# Side-chain changes in a minibinder against a Clostridium NUDIX protein

The starting design was a helical minibinder of 70 residues, modelled against the strands and a neighbouring short helix of its target, a NUDIX domain-containing protein from Clostridium. All structures and outcomes described here are computational predictions, and none was measured experimentally.

Target sequence: MAKRRSKEVRVLSKLRARAIIPYEECILLIHRIREEQGAKLDYYVFPGGGVEDGENEEQCVIREVYEELGIDIKVCREIYRLRNNGEVEIFFLAEYIGGEIGTGNGAEFLCKDNGVYIPTIVPINKLKDIPLIDVVRDTLVSDLYRYKRFDCIKKREL

Starting binder sequence: NKEKVEKALETIKLIFSIYKDDEEKFAETLVEALENLPVFRIALSEFMKELAEVFKKDPKKAYKILKKLQ

The two are predicted to dock like this:
Amino acid sequence: MAKRRSKEVRVLSKLRARAIIPYEECILLIHRIREEQGAKLDYYVFPGGGVEDGENEEQCVIREVYEELGIDIKVCREIYRLRNNGEVEIFFLAEYIGGEIGTGNGAEFLCKDNGVYIPTIVPINKLKDIPLIDVVRDTLVSDLYRYKRFDCIKKREL
Amino acid sequence: NKEKVEKALETIKLIFSIYKDDEEKFAETLVEALENLPVFRIALSEFMKELAEVFKKDPKKAYKILKKLQ
């Protein structure tokens, strides 16, 4: 149907889906540690990834969380949407409903680019102290202070 | 399951390689992995043996790192 101009793989995916997963007084993140040309990269990401053909955003985040953390989630609702340079990243509030954290089959033990993915449980009061995508992190911290509970956070475009 | 244990050992070696000059960061990262990746607990005894061999020429560094894990 559509004749695309795509000559490069990176043109094929414009949509990512991430999960914000409360766990006690913490949230579930992925600690990424890798080395790139002698530089140490040490940062955190929300579990998730690129939406693939044949799935919607909710199916994507459920699949990615299972792969990365080994857990089952219930997607509650979108709370943040980040648009940057033609890419859209959707952040879903999600509920942990089953599985054992850390039993995923993704790249958590090995990375193709000389790095590791470590599932991690981060206290909410420590979020401001870690390298995590700052606009989303800071908005989430502010929203939790204002609204007190995850289920009370109002949807925002970022 | 034996393959997952071997991958856990490879991951520990990679973490060590990345943080070979930062004993505290290596120890913190290893503790995080032990707490959040069940297969790492199974591989711990093999890791300790491998670590001792790697640190044989720098026993002071190995001892300091090991104490932090307790």

In the binder's first helix, Thr11, Leu14 and Ile15 lay against target Val116, while Ile18 and Tyr19 reached target Ile33 and Lys40. In the second, Glu32 hydrogen-bonded to target His31 and Thr120, Ala33 rested on target Ile118, and Asn36 bonded to the backbone of target Pro119. The third helix met target Gly102 and Phe109.

Each step mutated the running best and was compared with it. Below, residues belong to the binder unless assigned to the target.

## The third helix, away from the target

Step 1 changed Ile42 to Glu, and the modelled interaction got stronger. Neither side chain made a lasting contact with the target. The first helix, however, shifted its contacts: Glu10 and Thr11 engaged target Cys111 and the Ser17 backbone bonded to target Lys40, while Ile15, Ile18 and Tyr19 each lost some packing. Any benefit of the glutamate was presumably indirect. The mutation was carried forward.

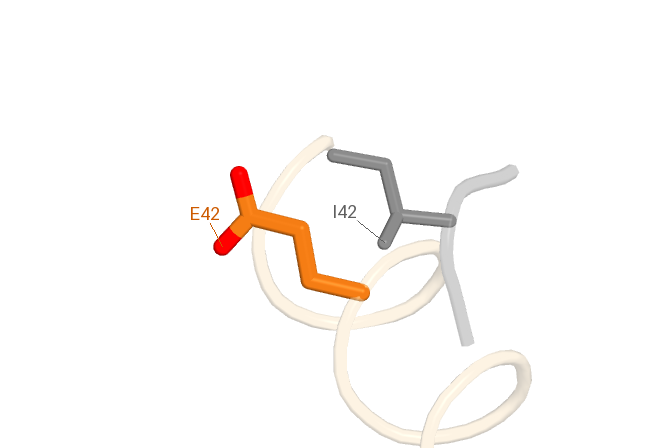
Ile42 to Glu, with no target residue near enough to draw; close-ups show the old side chain in gray, the new one in orange and target residues in blue. Dashes in these pictures mark polar contacts in a single prediction; the text goes by what most predictions agree on, which may be fewer bonds.

## The second helix at target His31 and Thr120

In step 2, Glu32 to Trp gave a design expected to be a much weaker binder. The glutamate had both hydrogen-bonded to target His31 and Thr120 and packed against them and target Ile118. With tryptophan, the binder could not be placed reliably, perhaps because the rigid indole was too large for this spot on the strands.

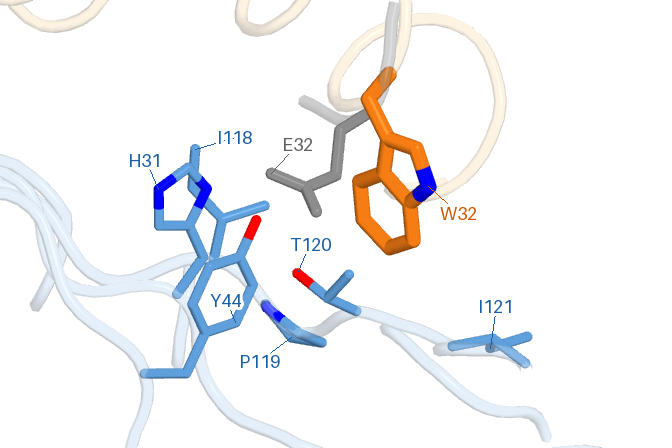
Glu32 to Trp, with target His31, Tyr44 and Ile118 through Ile121.

Step 3, Glu32 to Ser, weakened the modelled interaction. Serine lost both hydrogen bonds and only grazed target Ile118, Pro119 and Thr120, suggesting that it was too short to bridge the gap. Elsewhere, Val39 gained target Gly106 and Leu37 lost target Phe109. Glutamate was retained.

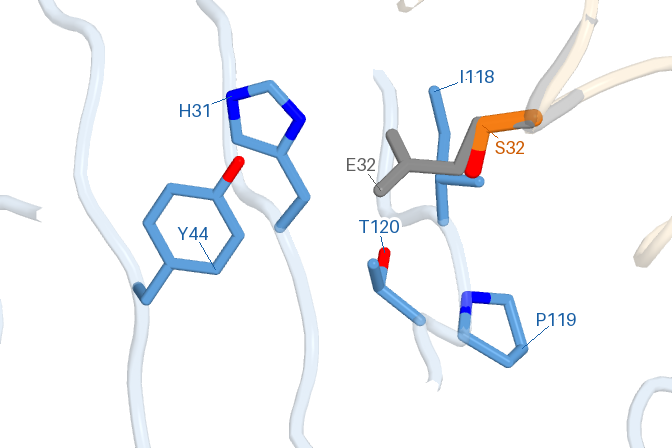
Glu32 to Ser, beside target His31, Ile118, Pro119 and Thr120.

Step 4 combined Glu10 to Asp with Glu32 to Arg; the pair was expected to bind more weakly and was dropped. Asp10, in the first helix, still lay against target Cys111. Arg32 kept a hydrogen bond to target His31 and packing on target Ile118 and Thr120, but no longer bonded to the threonine. The long, positive side chain may have fitted less well, although the two mutations were not separated.

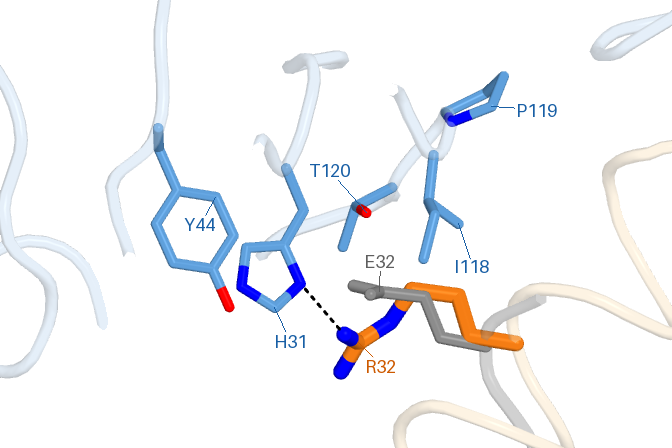
Glu32 to Arg, among target His31, Tyr44, Ile118 and Thr120.

## The first helix and the start of the third

The modelled interaction got weaker in step 5, which paired Ser17 to Gly with Phe40 to Tyr. The backbone bond from Ser17 to target Lys40 disappeared, as did the packing of Phe40 on target Leu110, and neither replacement held a stable contact. Gains elsewhere, including a salt bridge from Lys25 to target Asp42, came with further losses. Glycine can loosen a helix and tyrosine adds a hydroxyl that is costly to bury, so either could have been responsible. Neither was kept.

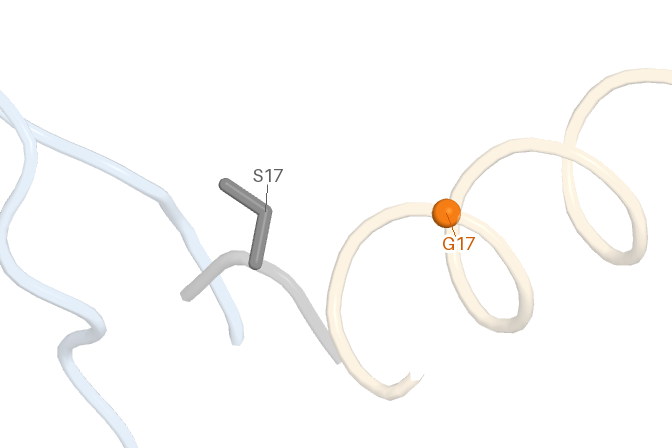
Ser17 to Gly, with the old binder laid onto the new pose and no target residue close enough to show.

Step 6 mutated Leu14 to Lys, and a weaker binder was predicted. Leucine had sat against target Ile33, Gly115 and Val116. Of these, lysine kept only the valine, reaching toward target Cys111 instead, and the hydrogen bonds from Thr11 to target Cys111 and Ser17 to target Lys40 were lost. This largely nonpolar patch probably suited a branched hydrocarbon better than a charged group. Leucine stayed.

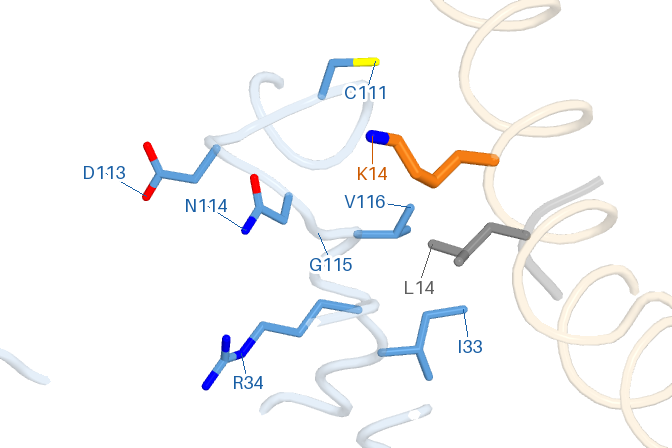
Leu14 to Lys, with target Ile33, Arg34, Cys111, Gly115 and Val116.

With Glu10 to Tyr in step 7, the modelled interaction was essentially unchanged. Packing on target Cys111 gave way to glancing contact with target Gly115 and Val116, and Thr11 lost its bond to that cysteine's backbone. These contacts therefore seemed dispensable, but the running best was left as it was.

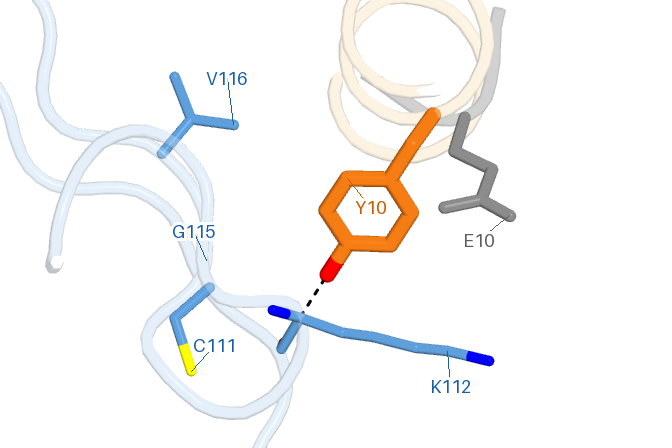
Glu10 to Tyr, near target Cys111, Lys112, Gly115 and Val116.

Step 8 introduced Ile18 to Asp and Tyr19 to His, which together made the modelled interaction far weaker. Ile18 had rested on target Lys40, whereas Asp18 lay against target Ile33 and Asp42, bringing two negative charges together. His19 only brushed target Asp42, to which tyrosine had hydrogen-bonded, and the Ser17 bond to target Lys40 also went. Charge repulsion and lost hydrogen bonds were both plausible causes, and the pair was discarded.

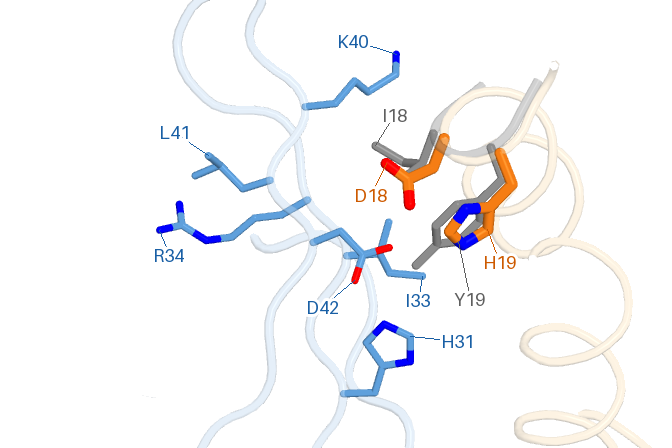
Ile18 to Asp and Tyr19 to His, facing target His31, Ile33, Lys40 and Asp42.

In step 9, Pro38 to Ser left the expected binding about the same. Proline had packed against target Gly102 at the start of the third helix. Serine bonded to that glycine's backbone through both its own backbone and its hydroxyl, and touched target Thr103. The gains may have been offset, since Thr11 lost its bond to target Cys111 and Phe40 left target Leu110. Proline was kept.

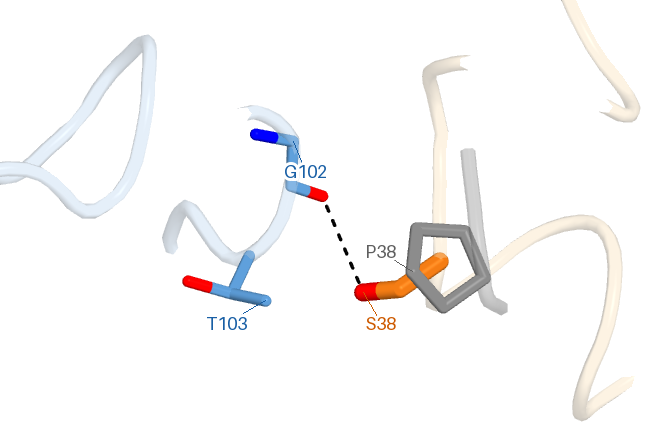
Pro38 to Ser, against target Gly102 and Thr103.

Step 10, Ser17 to Ala with Tyr19 to Gln, made no appreciable difference to the modelled interaction and was not adopted. Ala17 lost the backbone bond to target Lys40 and barely reached that residue. Gln19 gave up the ring's packing on target Asp42 but preserved the hydrogen bond, and Lys25 formed a salt bridge to the same aspartate. An amide donor could apparently stand in for the tyrosine hydroxyl, at least in this pairing.

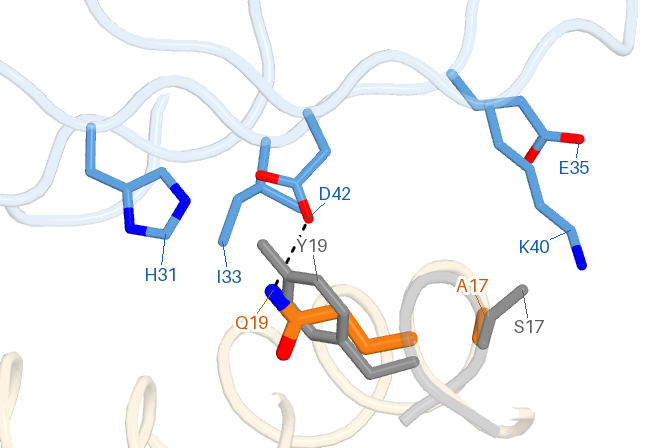
Ser17 to Ala and Tyr19 to Gln, with target His31, Ile33, Glu35, Lys40 and Asp42.

## In and around the third helix

Step 11 changed Met48 to Asp, and the design was expected to be a much stronger binder. This loop position had no persistent target contact before or after, so the contacts did not explain the gain. An effect on the binder's own conformation or overall charge was possible. The variant became the running best.

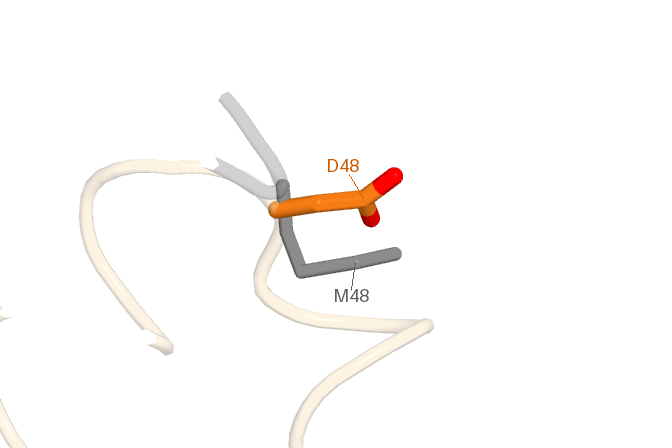
Met48 to Asp, with no target residue within drawing range.

Pro38 to Leu, in step 12, greatly weakened the modelled interaction and was rejected. Where proline had fitted against target Gly102, leucine left the complex without a dependable arrangement. Given that serine had been tolerated, the likely difficulty was added bulk close to the target loop's backbone, more than loss of the proline ring.

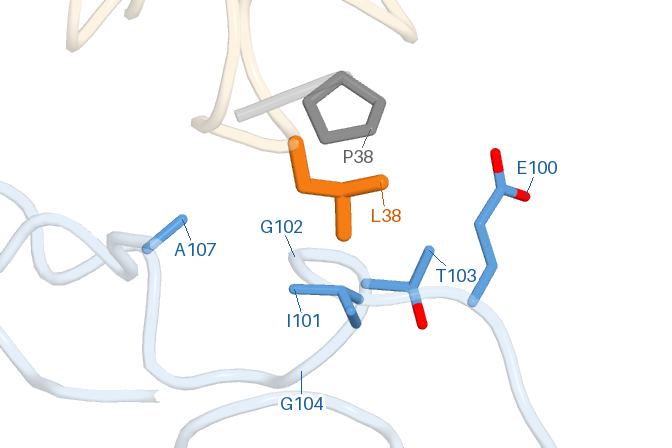
Pro38 to Leu, beside target Glu100 through Gly104 and Ala107.

## The second helix along the target strands

Step 13 shortened Glu35 to Asp, and predicted binding held level. Neither residue engaged the target steadily, and the negative charge was conserved, which was consistent with a neutral result. The running best kept its glutamate.

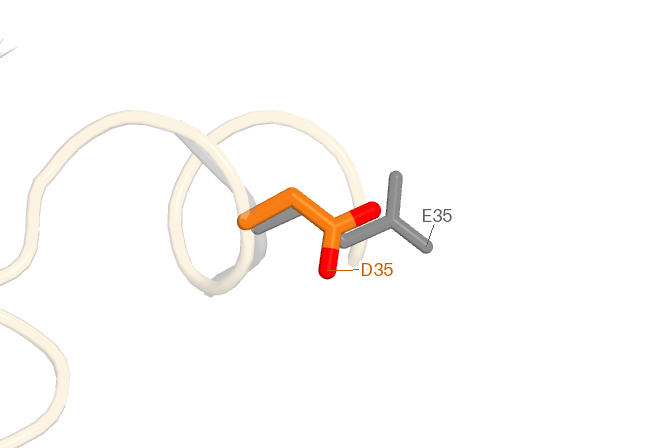
Binder Glu35 to Asp, with no target residue near enough to appear.

After Glu32 to Ile in step 14, the design was expected to bind about as well as the running best. Isoleucine gave up the hydrogen bonds to target His31 and Thr120 and packed only on the threonine. Meanwhile, Tyr19 gained a bond to target His31 and Ile18 met target Ile33. The glutamate's bonds thus appeared replaceable when a medium-sized side chain maintained packing and other residues added contacts. The mutation was not carried forward.

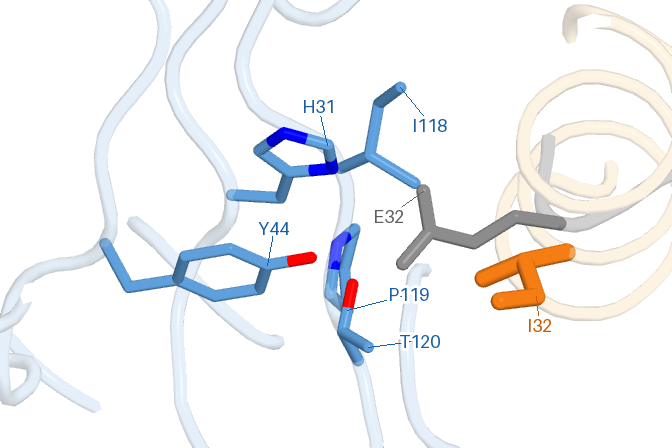
Glu32 to Ile, with target His31, Tyr44, Ile118, Pro119 and Thr120.

In step 15, Thr29 to Ser made the modelled interaction weaker. Both residues only skimmed target His31, Ile33 and Ile118. Farther away, Ile15 lost target Ile33 and Ser17 lost its bonds to target Glu35 and Lys40, although Ile18 and Val39 gained packing. The threonine methyl group may have helped position the first two helices, and Thr29 was retained.

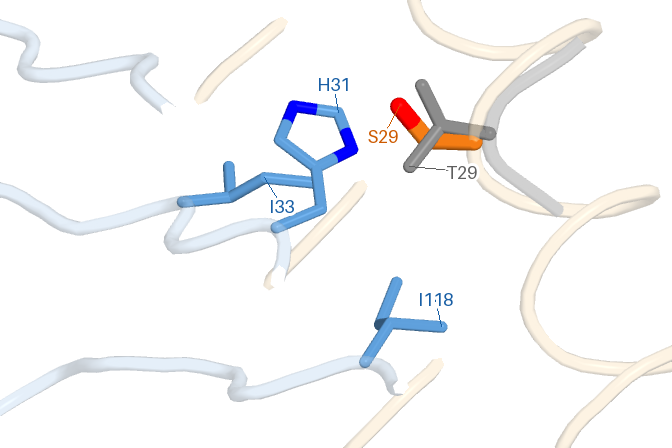
Thr29 to Ser, near target His31, Ile33 and Ile118.

## The surface from target Gly115 to Ile118

Step 16 joined Lys4 to Leu with Glu10 to Trp, and the modelled interaction got stronger. Position 4 made only marginal contact with target Leu110 in either form. Position 10 exchanged target Cys111 for target Gly115, whose lack of a side chain can let a flat ring approach the backbone. That packing may have helped, but so might leucine's tendency to form helix, and tyrosine alone at position 10 had brought no gain. Both mutations entered the running best, with the credit unresolved.

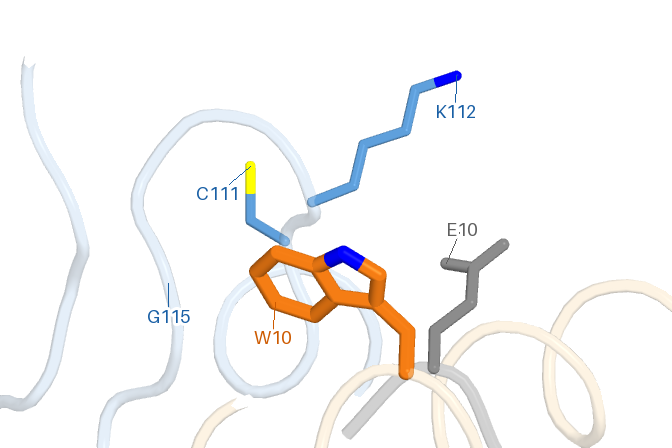
Glu10 to Trp, with target Cys111, Lys112 and Gly115.

A weaker binder was expected from step 17, Ala33 to Leu. Both side chains packed on target Ile118, but with leucine present, Leu37 lost its contact there and Ser17 lost its bond to target Glu35. Despite new packing by Ile18 and Tyr19, the larger residue probably disturbed an already close fit. Alanine remained.

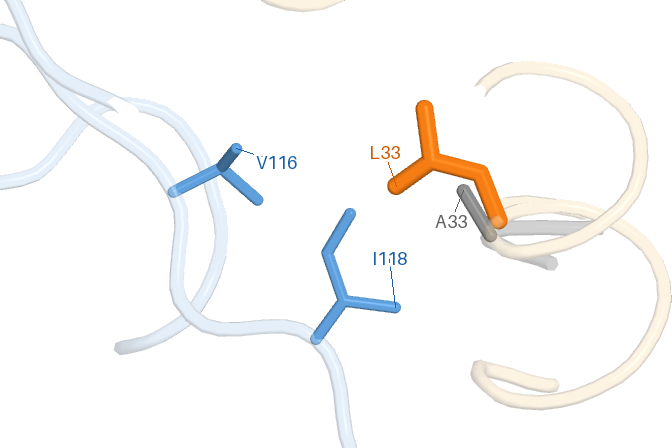
Ala33 to Leu, against target Val116 and Ile118.

Step 18 changed Thr11 to Gln, which weakened the modelled interaction and was set aside. Glutamine touched target Val116 as threonine had, yet Ile15 came away from target Ile33 and Ser17 no longer bonded to target Glu35. The longer side chain may have altered how the first helix was seated.

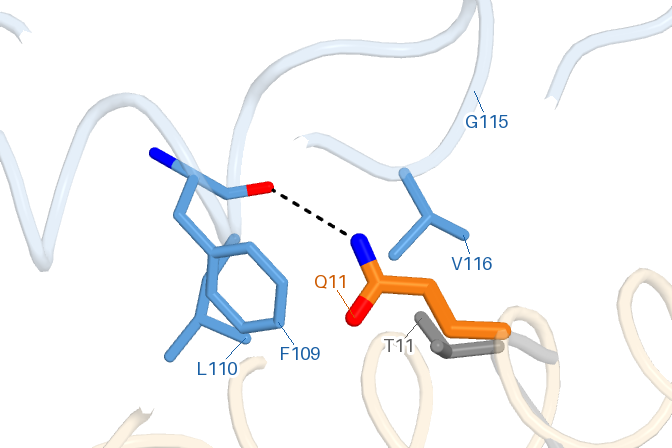
Thr11 to Gln, among target Phe109, Leu110, Gly115 and Val116.

## The whole interface

The best design overall came from step 16 and carried Lys4 to Leu, Glu10 to Trp, Ile42 to Glu and Met48 to Asp. It was expected to be a much stronger binder than the starting design, and its interface was predicted with confidence.

Final binder sequence: NKELVEKALWTIKLIFSIYKDDEEKFAETLVEALENLPVFREALSEFDKELAEVFKKDPKKAYKILKKLQ

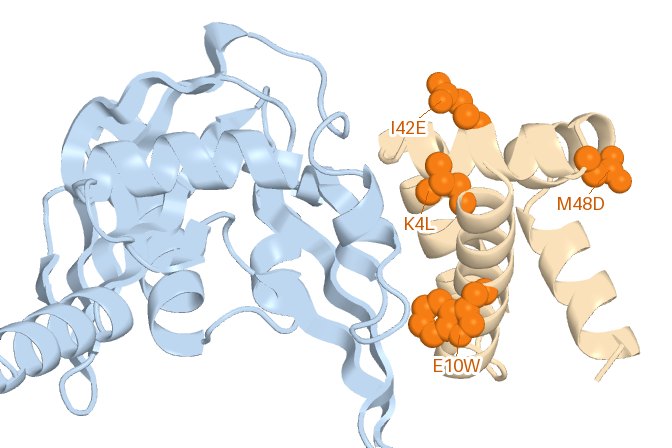
The final complex, with the target in pale blue, the binder in pale orange and side chains that differ from the start as orange spheres.

On the first helix, the predictions favored a compact Thr11 on target Val116 and a nonpolar Leu14 between target Ile33 and Val116. Farther along, they favored Ile18 against target Lys40 together with a hydrogen-bond donor at position 19 able to reach target Asp42, such as tyrosine or glutamine. Ser17 bonded to target Glu35 and Lys40, and Trp10 on target Gly115 was favored in combination with Leu4.

On the second and third helices, the preferred residues were threonine at 29, a medium-sized glutamate or isoleucine at 32, a small alanine at 33, and proline or serine at 38. Asn36, Leu37 and Val39 completed the interface but were never varied. Acidic residues at 42 and 48 improved predicted binding without steady target contact.

The predictions argued against tryptophan or serine at 32, extra bulk at 11, 33 or 38, and lysine at 14. On the less certain evidence of paired mutations, they also disfavored an acid beside target Asp42, histidine at 19, arginine at 32, and glycine at 17 with tyrosine at 40.